The surface this nanobody covers is a patchwork of loops, helix ends and a short strand, with many exposed backbone groups. It belongs to a DUF835 domain-containing protein from an unclassified Thermococcus, and the sequence shown may be just one domain. All structures and binding effects here are inferred by computation, not observed.

The target: MMLVGITTYSFLTINPPEMPIIKIPRGGAFYTTSKDTVERLIRTMQETGNGVLITRDPPKDLRPLFQVFWVTKAAKGQVSDNIIAVSPTDIGILVDIVKKYLDSGHSLVVLDGFEYLVLENGFESTLKFLLSLKDFAISQGGTLVLLLEPRAFSEKQLKIIQREFEEFEF

The starting nanobody: QVQLVESGGGLVQAGGSLRLSCAASRSVSSVFRMGWYRQAPGKQRELVADIFRGGYTRYADSVKGRFTIARDNAKNTAYLQMNSLKPEDTAVYYCNAVVDNGEIEYLWGQGTQVTVSS

Predicted structure:
């Protein structure tokens, strides 16, 4: 079928009553090792305009309706409407800004690149900031999901992380 | 199951006004965000306006100055006042909400038609 301009329209929208993509426990802290899980969370944030993504690699094939913090040394400040570049060593500033988004009513924070922040700031320092963010998210009824790269951490470090974060299950 | 109940759509002359409302079907612990998307035939669904728990609002550039979103926290209801309507505003308008109902739930309304005639 080659007819361009037939009156049938293609819709790329998700049918809302039939597609609850993810139920997210309120006031929780989770990890996943699955990039596919993070992609599903990104779609949920895109559909609702509600959420914060902290990442080394902002989504390329969409204009985010949710807030993105791009952790990079290559840029600083507003990159586009909903993408702000932040230095990996400014983790305290990043956490403070993300808390303001949670306070305003964003319900989900997804962190991709925890291992990069650890590389730049050390494990103990990064974990303290992450736990501060976790505690604040819980206080607001929101949820924090960490994309964990297990091969980037020692077994001791993994045990500490997994003590504070439950595996995210769908 | 919480549902979103939409009302206020219809047919209106260009330059006219409509007010959409969207309410949760029963009480929820809190509402993180409520908003409207719209979809015209052959187009992608687009954000029109939303309002967050803290009072922060967003508007599409095409509706700034003409549309106002507000919420009634006591009723878990959002309102979209649409003034100076144009034929280009013709679409199905979908309410959307992020709520705390024991879990974080993502809710969509059934949609309401807004038609703006010349």
């Amino acid at each position: 079928m080659m007819l361009v301009g037939i009156t049938t329209y293609s819709f790329l929208t998700i049918n809302p009553p039939e597609m609850p993509i993810i139920k997210i426990p309120r006031g929780g802290a989770f990890y996943t090792t699955s990039k596919d899980t993070v992609e599903r969370l990104i779609r949920t944030m895109q559909e609702t305009g509600n959420g914060v993504l902290i990442t080394r690699d902002p989504p390329k094939d969409l204009r985010p309706l949710f807030q993105v913090f791009w952790v990079t040394k290559a840029a600083k400040g507003q990159v586009s409407d909903n993408i702000i570049a932040v230095s990996p060593t400014d983790i305290g500033i990043l956490v403070d800004i993300v808390k303001k988004y949670l306070d305003s009513g964003h319900s989900l924070v997804v962190l991709d690149g925890f291992e990069y922040l650890v590389l730049e700031n050390g494990f103990e320092s990064t974990l303290k900031f992450l736990l501060s963010l976790k505690d604040f998210a819980i206080s607001q009824g929101g949820t924090l999901v960490l994309l964990l790269e297990p091969r980037a951490f020692s077994e001791k470090q993994l045990k500490i992380i997994q003590r504070e974060f439950e595996e995210f299950e769908f | 199951q919480v549902q979103l109940v939409e009302s206020g759509g219809g047919l209106v002359q260009a330059g006219g006004s409509l007010r959409l409302s969207c309410a949760a079907s029963r009480s929820v612990s809190s509402v993180f965000r409520m908003g409207w998307y719209r979809q015209a035939p052959g187009k992608q669904r687009e954000l029109v306006a939303d309002i967050f728990r803290g009072g922060y609002t967003r508007y599409a550039d095409s509706v700034k100055g003409r549309f106002t979103i507000a919420r009634d926290n006591a009723k878990n209801t959002a309102y979209l006042q649409m003034n100076s309507l144009k034929p280009e505003d013709t679409a199905v308008y979908y309410c959307n909400a992020v709520v705390d109902n024991g879990e974080i739930e993502y809710l969509w309304g059934q949609g309401t038609q807004v038609t703006v005639s010349s």

Residues are numbered sequentially along each chain, not by an antibody scheme. Each step edits the nanobody's parent sequence, the best design so far, and is compared with it.

What does p.Phe32Tyr + p.Glu103Val do in CDR1 and CDR3? The pair is predicted to bind worse, so the parent sequence stays. Binder Phe32 lies against target Gly105, Ser107 and Gly141. Tyrosine hydrogen-bonds to the Gly141 backbone but gives up Gly105. Binder Val103 still touches target Lys23, without glutamate's complementary charge. Either edit could be responsible.

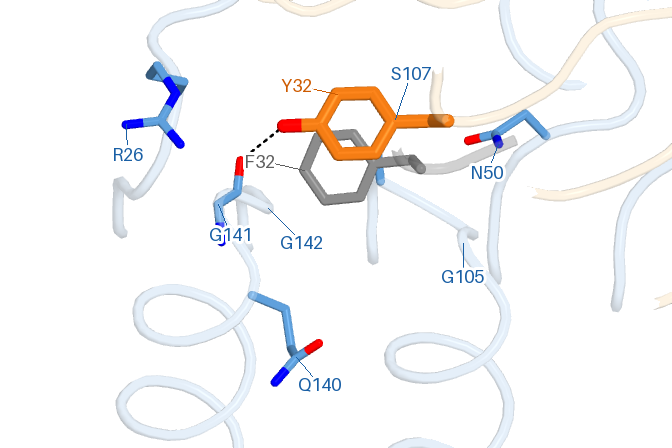
The p.Phe32Tyr edit near target Gly105, Ser107 and Gly141, with the old side chain gray, the new one orange and target residues blue. Throughout, dashed lines are the polar contacts of just the one model drawn; a bond that most other predictions lack is treated as absent in the text.

How does p.Val98Leu fare in CDR3? The calculation strongly disfavors it, and it is dropped. Binder Val98 rests on target Thr48 and Asn50, whereas the leucine variant has no reliable pose. The space probably suits a short, branched side chain and cannot take a longer one.

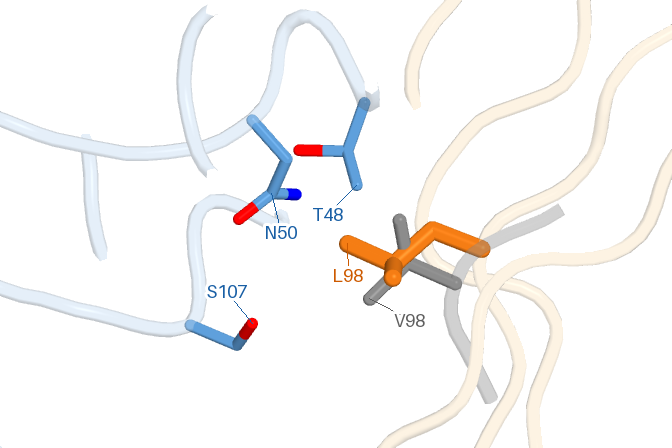
The p.Val98Leu edit beside target Thr48 and Asn50.

What follows from p.Phe52Gln + p.Arg53Phe in CDR2? Predicted binding is far worse, and neither edit is kept. Binder Phe52 covers target Gly105 and His106, while Arg53 hydrogen-bonds to the backbones of target Leu102, Ser104 and Gln140. The variant cannot be placed confidently, plausibly because it removes both that aromatic cover and arginine's side-chain donors.

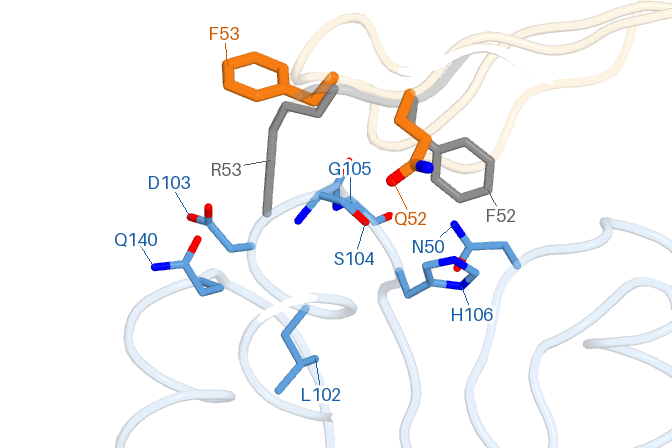
The p.Phe52Gln + p.Arg53Phe variant laid onto the parent's pose, near target Leu102, Gly105, His106 and Gln140.

What about p.Phe32His + p.Glu105Ala, in CDR1 and CDR3? These edits are expected to hurt greatly and are discarded. Histidine puts a smaller, more polar ring where binder Phe32 meets the target's glycines, and alanine removes a charge that grazes target Lys23. With no dependable pose, their effects cannot be separated.

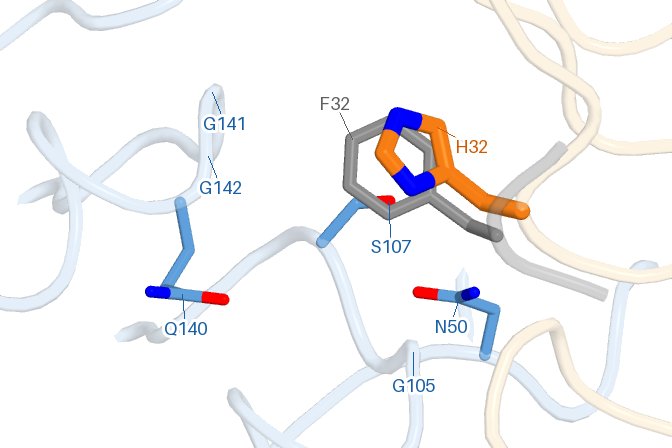
The p.Phe32His edit near target Gly105, Ser107 and Gly141.

How does the complex respond to p.Asp50Glu + p.Ile104Val, in CDR2 and CDR3? The pair is predicted to destabilize it severely, leaving the parent sequence unchanged. Binder Asp50 only brushes target Thr48, but Ile104 pairs its backbone with target Ile24 and nestles among Ile24, Arg26, Ser107 and Gly142. No convincing pose emerges. Valine may underfill that site, or glutamate may crowd its own.

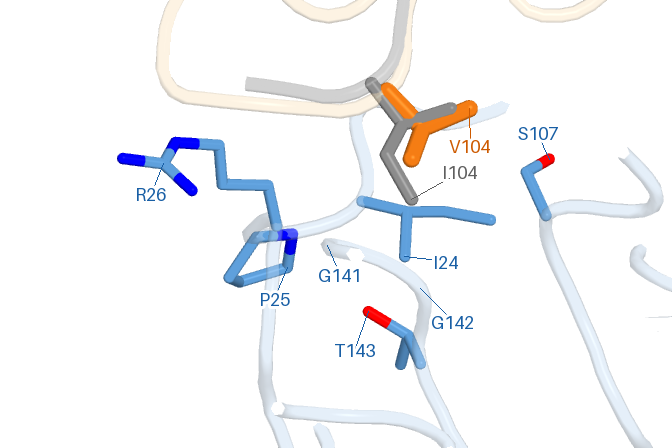
The p.Ile104Val edit laid onto the parent's pose, among target Ile24, Arg26, Ser107 and Gly142.

What does p.Tyr106Leu bring to CDR3? It is predicted to bind better and enters the parent sequence. Binder Tyr106 lies on target Ile24, Thr44 and Thr48. Leucine keeps Thr48, packs against Ile22 and forms a backbone hydrogen bond with it. The pose shifts, with binder Arg33 reaching target Gly49 and binder Gln44 leaving target Leu12. The smaller side chain may let CDR3 settle along the target's strand.

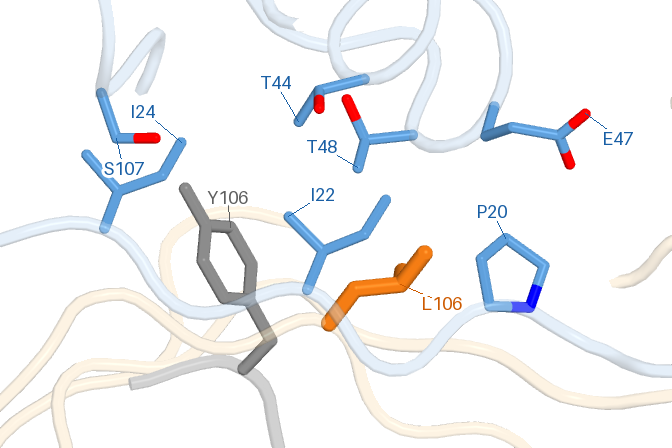
The p.Tyr106Leu edit near target Ile22, Ile24, Thr44 and Thr48.

What happens with p.Arg53Tyr + p.Arg58Glu in CDR2? The calculation heavily disfavors the pair, which is set aside. Binder Arg53 hydrogen-bonds to target Leu102 and Gln140, and Arg58 to the backbones of target Gly49 and Leu65. The variant's placement is uncertain. Backbone carbonyls need donors, which tyrosine supplies poorly compared with arginine and charged glutamate not at all.

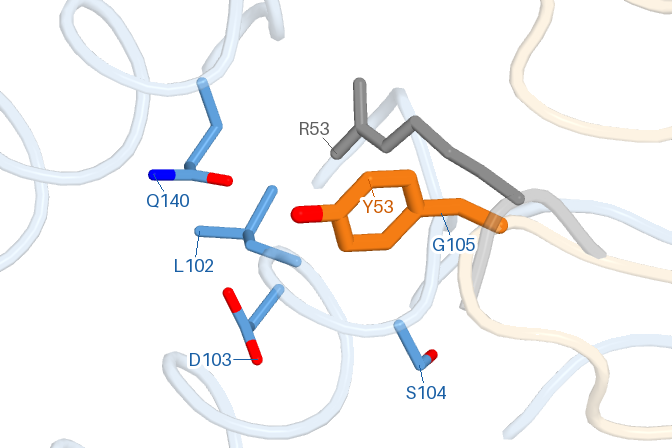
The p.Arg53Tyr edit laid onto the parent's pose, near target Leu102 and Gln140.

Where does p.Arg33Lys + p.Glu103Asp, in CDR1 and CDR3, lead? The pair is expected to help, and both edits carry forward. Binder Lys33 keeps arginine's hydrogen bond to the target Thr48 backbone, while its packing moves from Thr48 and Gly49 to Gly49 and Asn50. Binder Asp103 trades target Lys23 for Ile24. Elsewhere, hydrogen bonds from binder Tyr37 to target Glu47 and from binder Arg53 to target Gln140 disappear. Smaller side chains of the same charge may fit more easily, but neither edit can be credited alone.

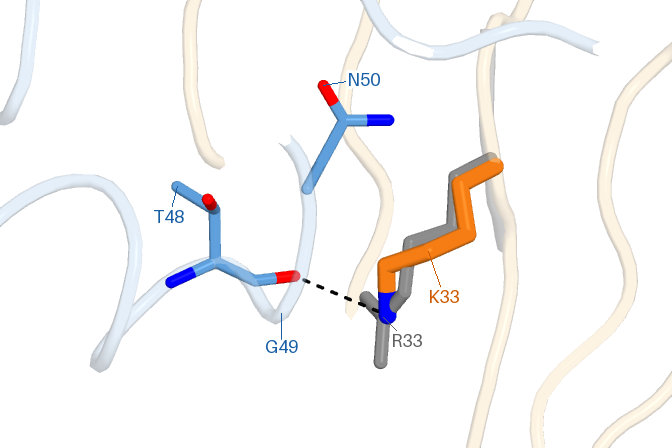
The p.Arg33Lys edit beside target Thr48, Gly49 and Asn50.

What is the effect of p.Ser29Phe + p.Asn96Asp in CDR1 and CDR3? Together they are predicted to stabilize the complex, and they join the parent sequence. Binder Phe29 skims target Arg26, where serine has no lasting contact, and position 96 moves its faint touch from target Glu47 to Thr48. Binder Arg53 regains target Gln140, while binder Arg45 and Leu106 lose a salt bridge and packing, respectively, with target Glu47. These contacts do not clearly explain the gain.

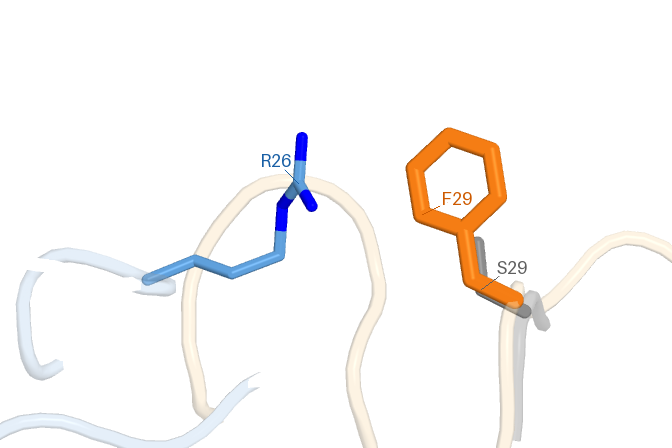
The p.Ser29Phe edit near target Arg26.

How does p.Phe32Trp + p.Gly102Arg do in CDR1 and CDR3? This variant is predicted to bind worse and is not retained. Binder Trp32 spreads beyond target Gly105 and Ser107 to His106, Gln140, Gly141 and Gly142, but binder Arg53 loses its bond to the target Leu102 backbone. Binder Arg102, like glycine, only grazes target Arg26, now bringing like charges together. Crowding or repulsion may outweigh the wider contact.

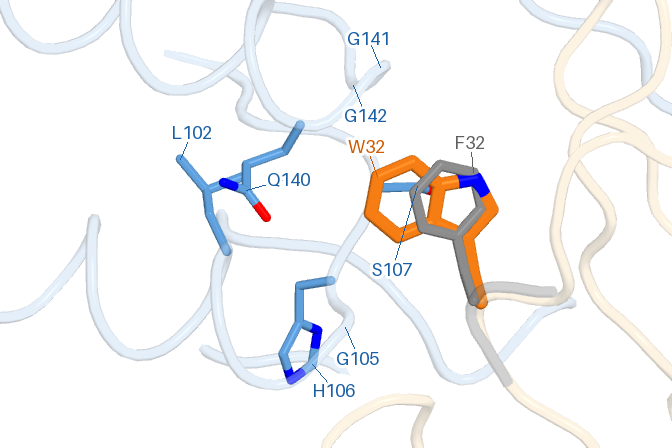
The p.Phe32Trp edit near target Gly105, His106, Ser107 and Gln140.

What comes of p.Phe32Ser + p.Arg58Lys in CDR1 and CDR2? A large loss in binding is predicted, so the parent sequence stands. Serine removes the binder's ring from target Gly105 and Ser107. Lysine keeps the charge but may not span the target Gly49 and Leu65 backbones as arginine does. Either could explain the lack of a credible pose.

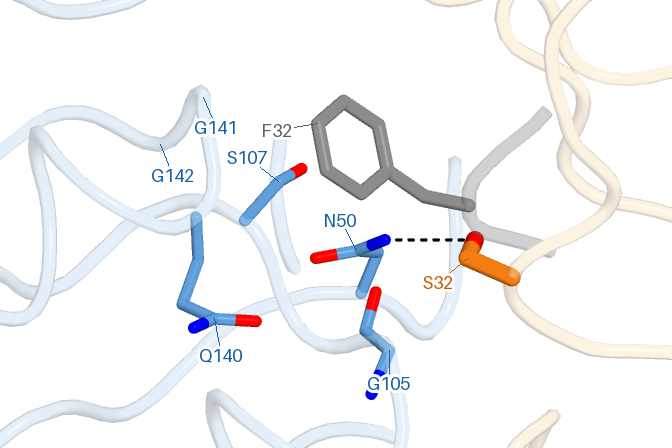
The p.Phe32Ser edit near target Gly105 and Ser107.

And p.Asp50Asn + p.Gly54Tyr in CDR2? The pair is predicted to destabilize the complex greatly and is left behind. Binder Asp50 scarcely meets target Gly49, while Gly54 bonds backbone to backbone with target Ser104. The variant finds no trustworthy pose. Tyrosine may obstruct that close approach, though the lost charge could also matter.

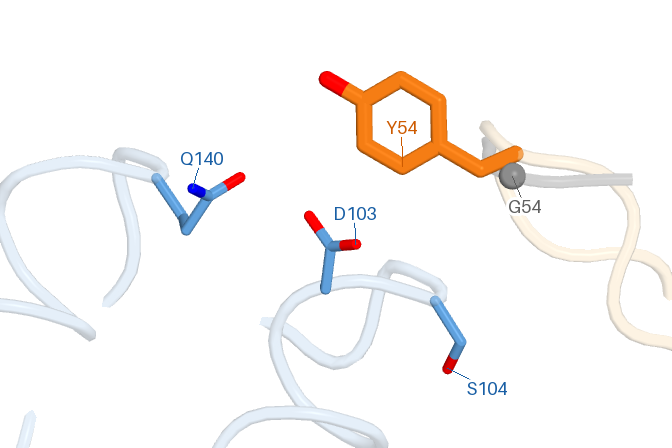
The p.Gly54Tyr edit beside target Asp103, Ser104 and Gln140.

What does p.Arg53Gly do by itself in CDR2? It is expected to hurt and is not adopted. The hydrogen bonds from binder Arg53 to target Leu102, Ser104 and Gln140 vanish, leaving glycine in faint contact with Ser104 and Gly105. Binder Arg45 recovers its salt bridge with target Glu47, apparently without compensating. This step isolates the arginine's predicted contribution.

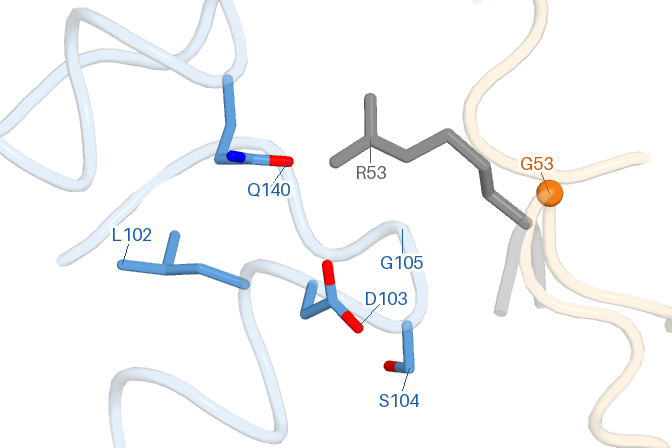
The p.Arg53Gly edit near target Leu102, Ser104, Gly105 and Gln140.

How does p.Ser30Gly play out in CDR1? Predicted binding is about the same, and the parent sequence keeps serine. Neither residue holds a steady contact with the target, which probably explains the indifference. New packing of binder Tyr94 on target Pro16 and binder Asp103 on target Ile24 brings no clear benefit.

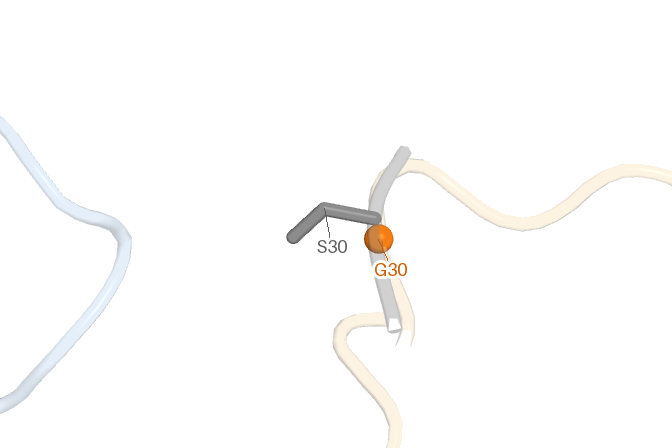
The p.Ser30Gly edit, with no target residue close enough to draw.

What results from p.Asp103Leu + p.Ile104Phe in CDR3? The pair is predicted to bind far worse and is rejected. Leucine removes a binder charge loosely adjoining target Lys23 and Arg26. Phenylalanine puts a bulky ring where binder Ile104 fits against target Ile24 and Gly142. The pose is unresolved, perhaps because this site needs isoleucine's shape as well as its hydrophobicity.

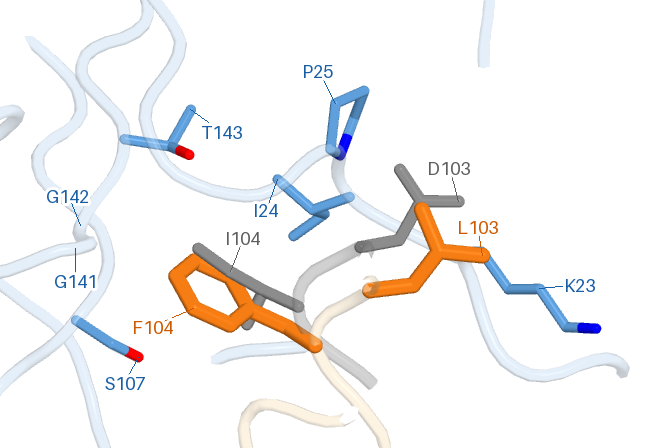
The p.Asp103Leu + p.Ile104Phe edits near target Lys23, Ile24, Ser107 and Gly142.

What does p.Lys33Asn do in CDR1? The calculation strongly disfavors it, so lysine stays. Binder Lys33 reaches the target Thr48 backbone and lies along Gly49 and Asn50, whereas the asparagine variant cannot be positioned reliably. Since arginine also makes that bond, length and positive charge probably matter here.

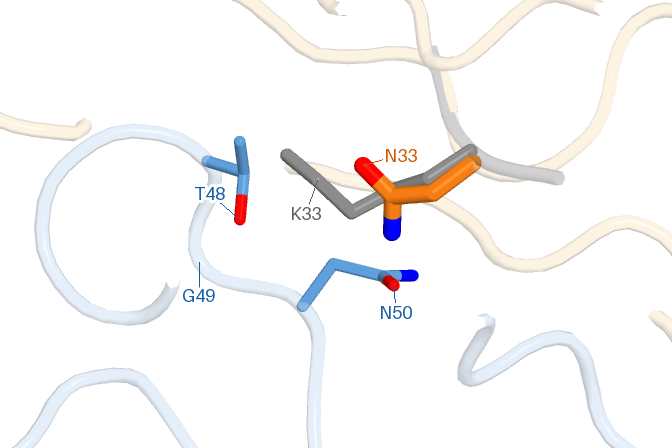
The p.Lys33Asn edit laid onto the parent's pose, beside target Thr48, Gly49 and Asn50.

The best design overall carries p.Ser29Phe + p.Arg33Lys + p.Asn96Asp + p.Glu103Asp + p.Tyr106Leu. It is predicted to bind far better than the starting nanobody, with a confidently modelled interface.

Its sequence: QVQLVESGGGLVQAGGSLRLSCAASRSVFSVFKMGWYRQAPGKQRELVADIFRGGYTRYADSVKGRFTIARDNAKNTAYLQMNSLKPEDTAVYYCDAVVDNGDIELLWGQGTQVTVSS

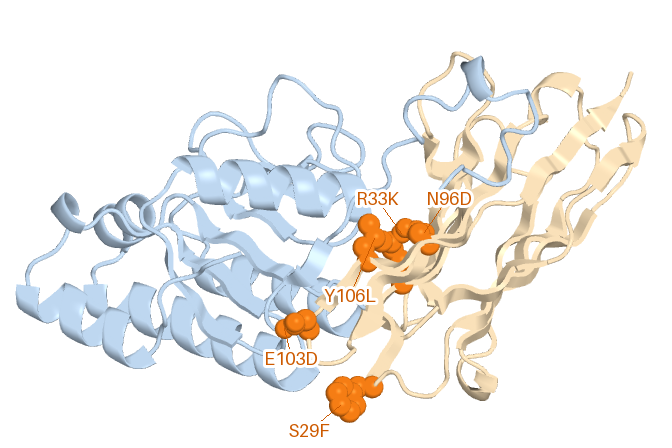
The whole final complex, with the target pale blue, the binder pale orange and the side chains that differ from the start as orange spheres.

For this target, the predictions favor long, positive hydrogen-bond donors facing its exposed backbone: binder Lys33 at target Thr48, Arg53 at Leu102 and Gln140, and Arg58 at Gly49 and Leu65. They favor closely fitting aliphatic side chains in CDR3, with binder Val98 on target Thr48 and Asn50, and Ile104 and Leu106 along the Ile22 to Ile24 strand. The favored design also keeps binder Phe32 and Phe52 over the target's Gly105 loop, Gly54 against Ser104, and acidic Asp100 and Glu105 paired with target Arg26 and Lys23.

Single edits argue against lengthening binder Val98, shortening Lys33 to asparagine or stripping the side chain from Arg53. Replacing binder Phe32, Gly54, Arg58 or Ile104 also looks unfavorable in the predictions, though that evidence comes only from paired edits.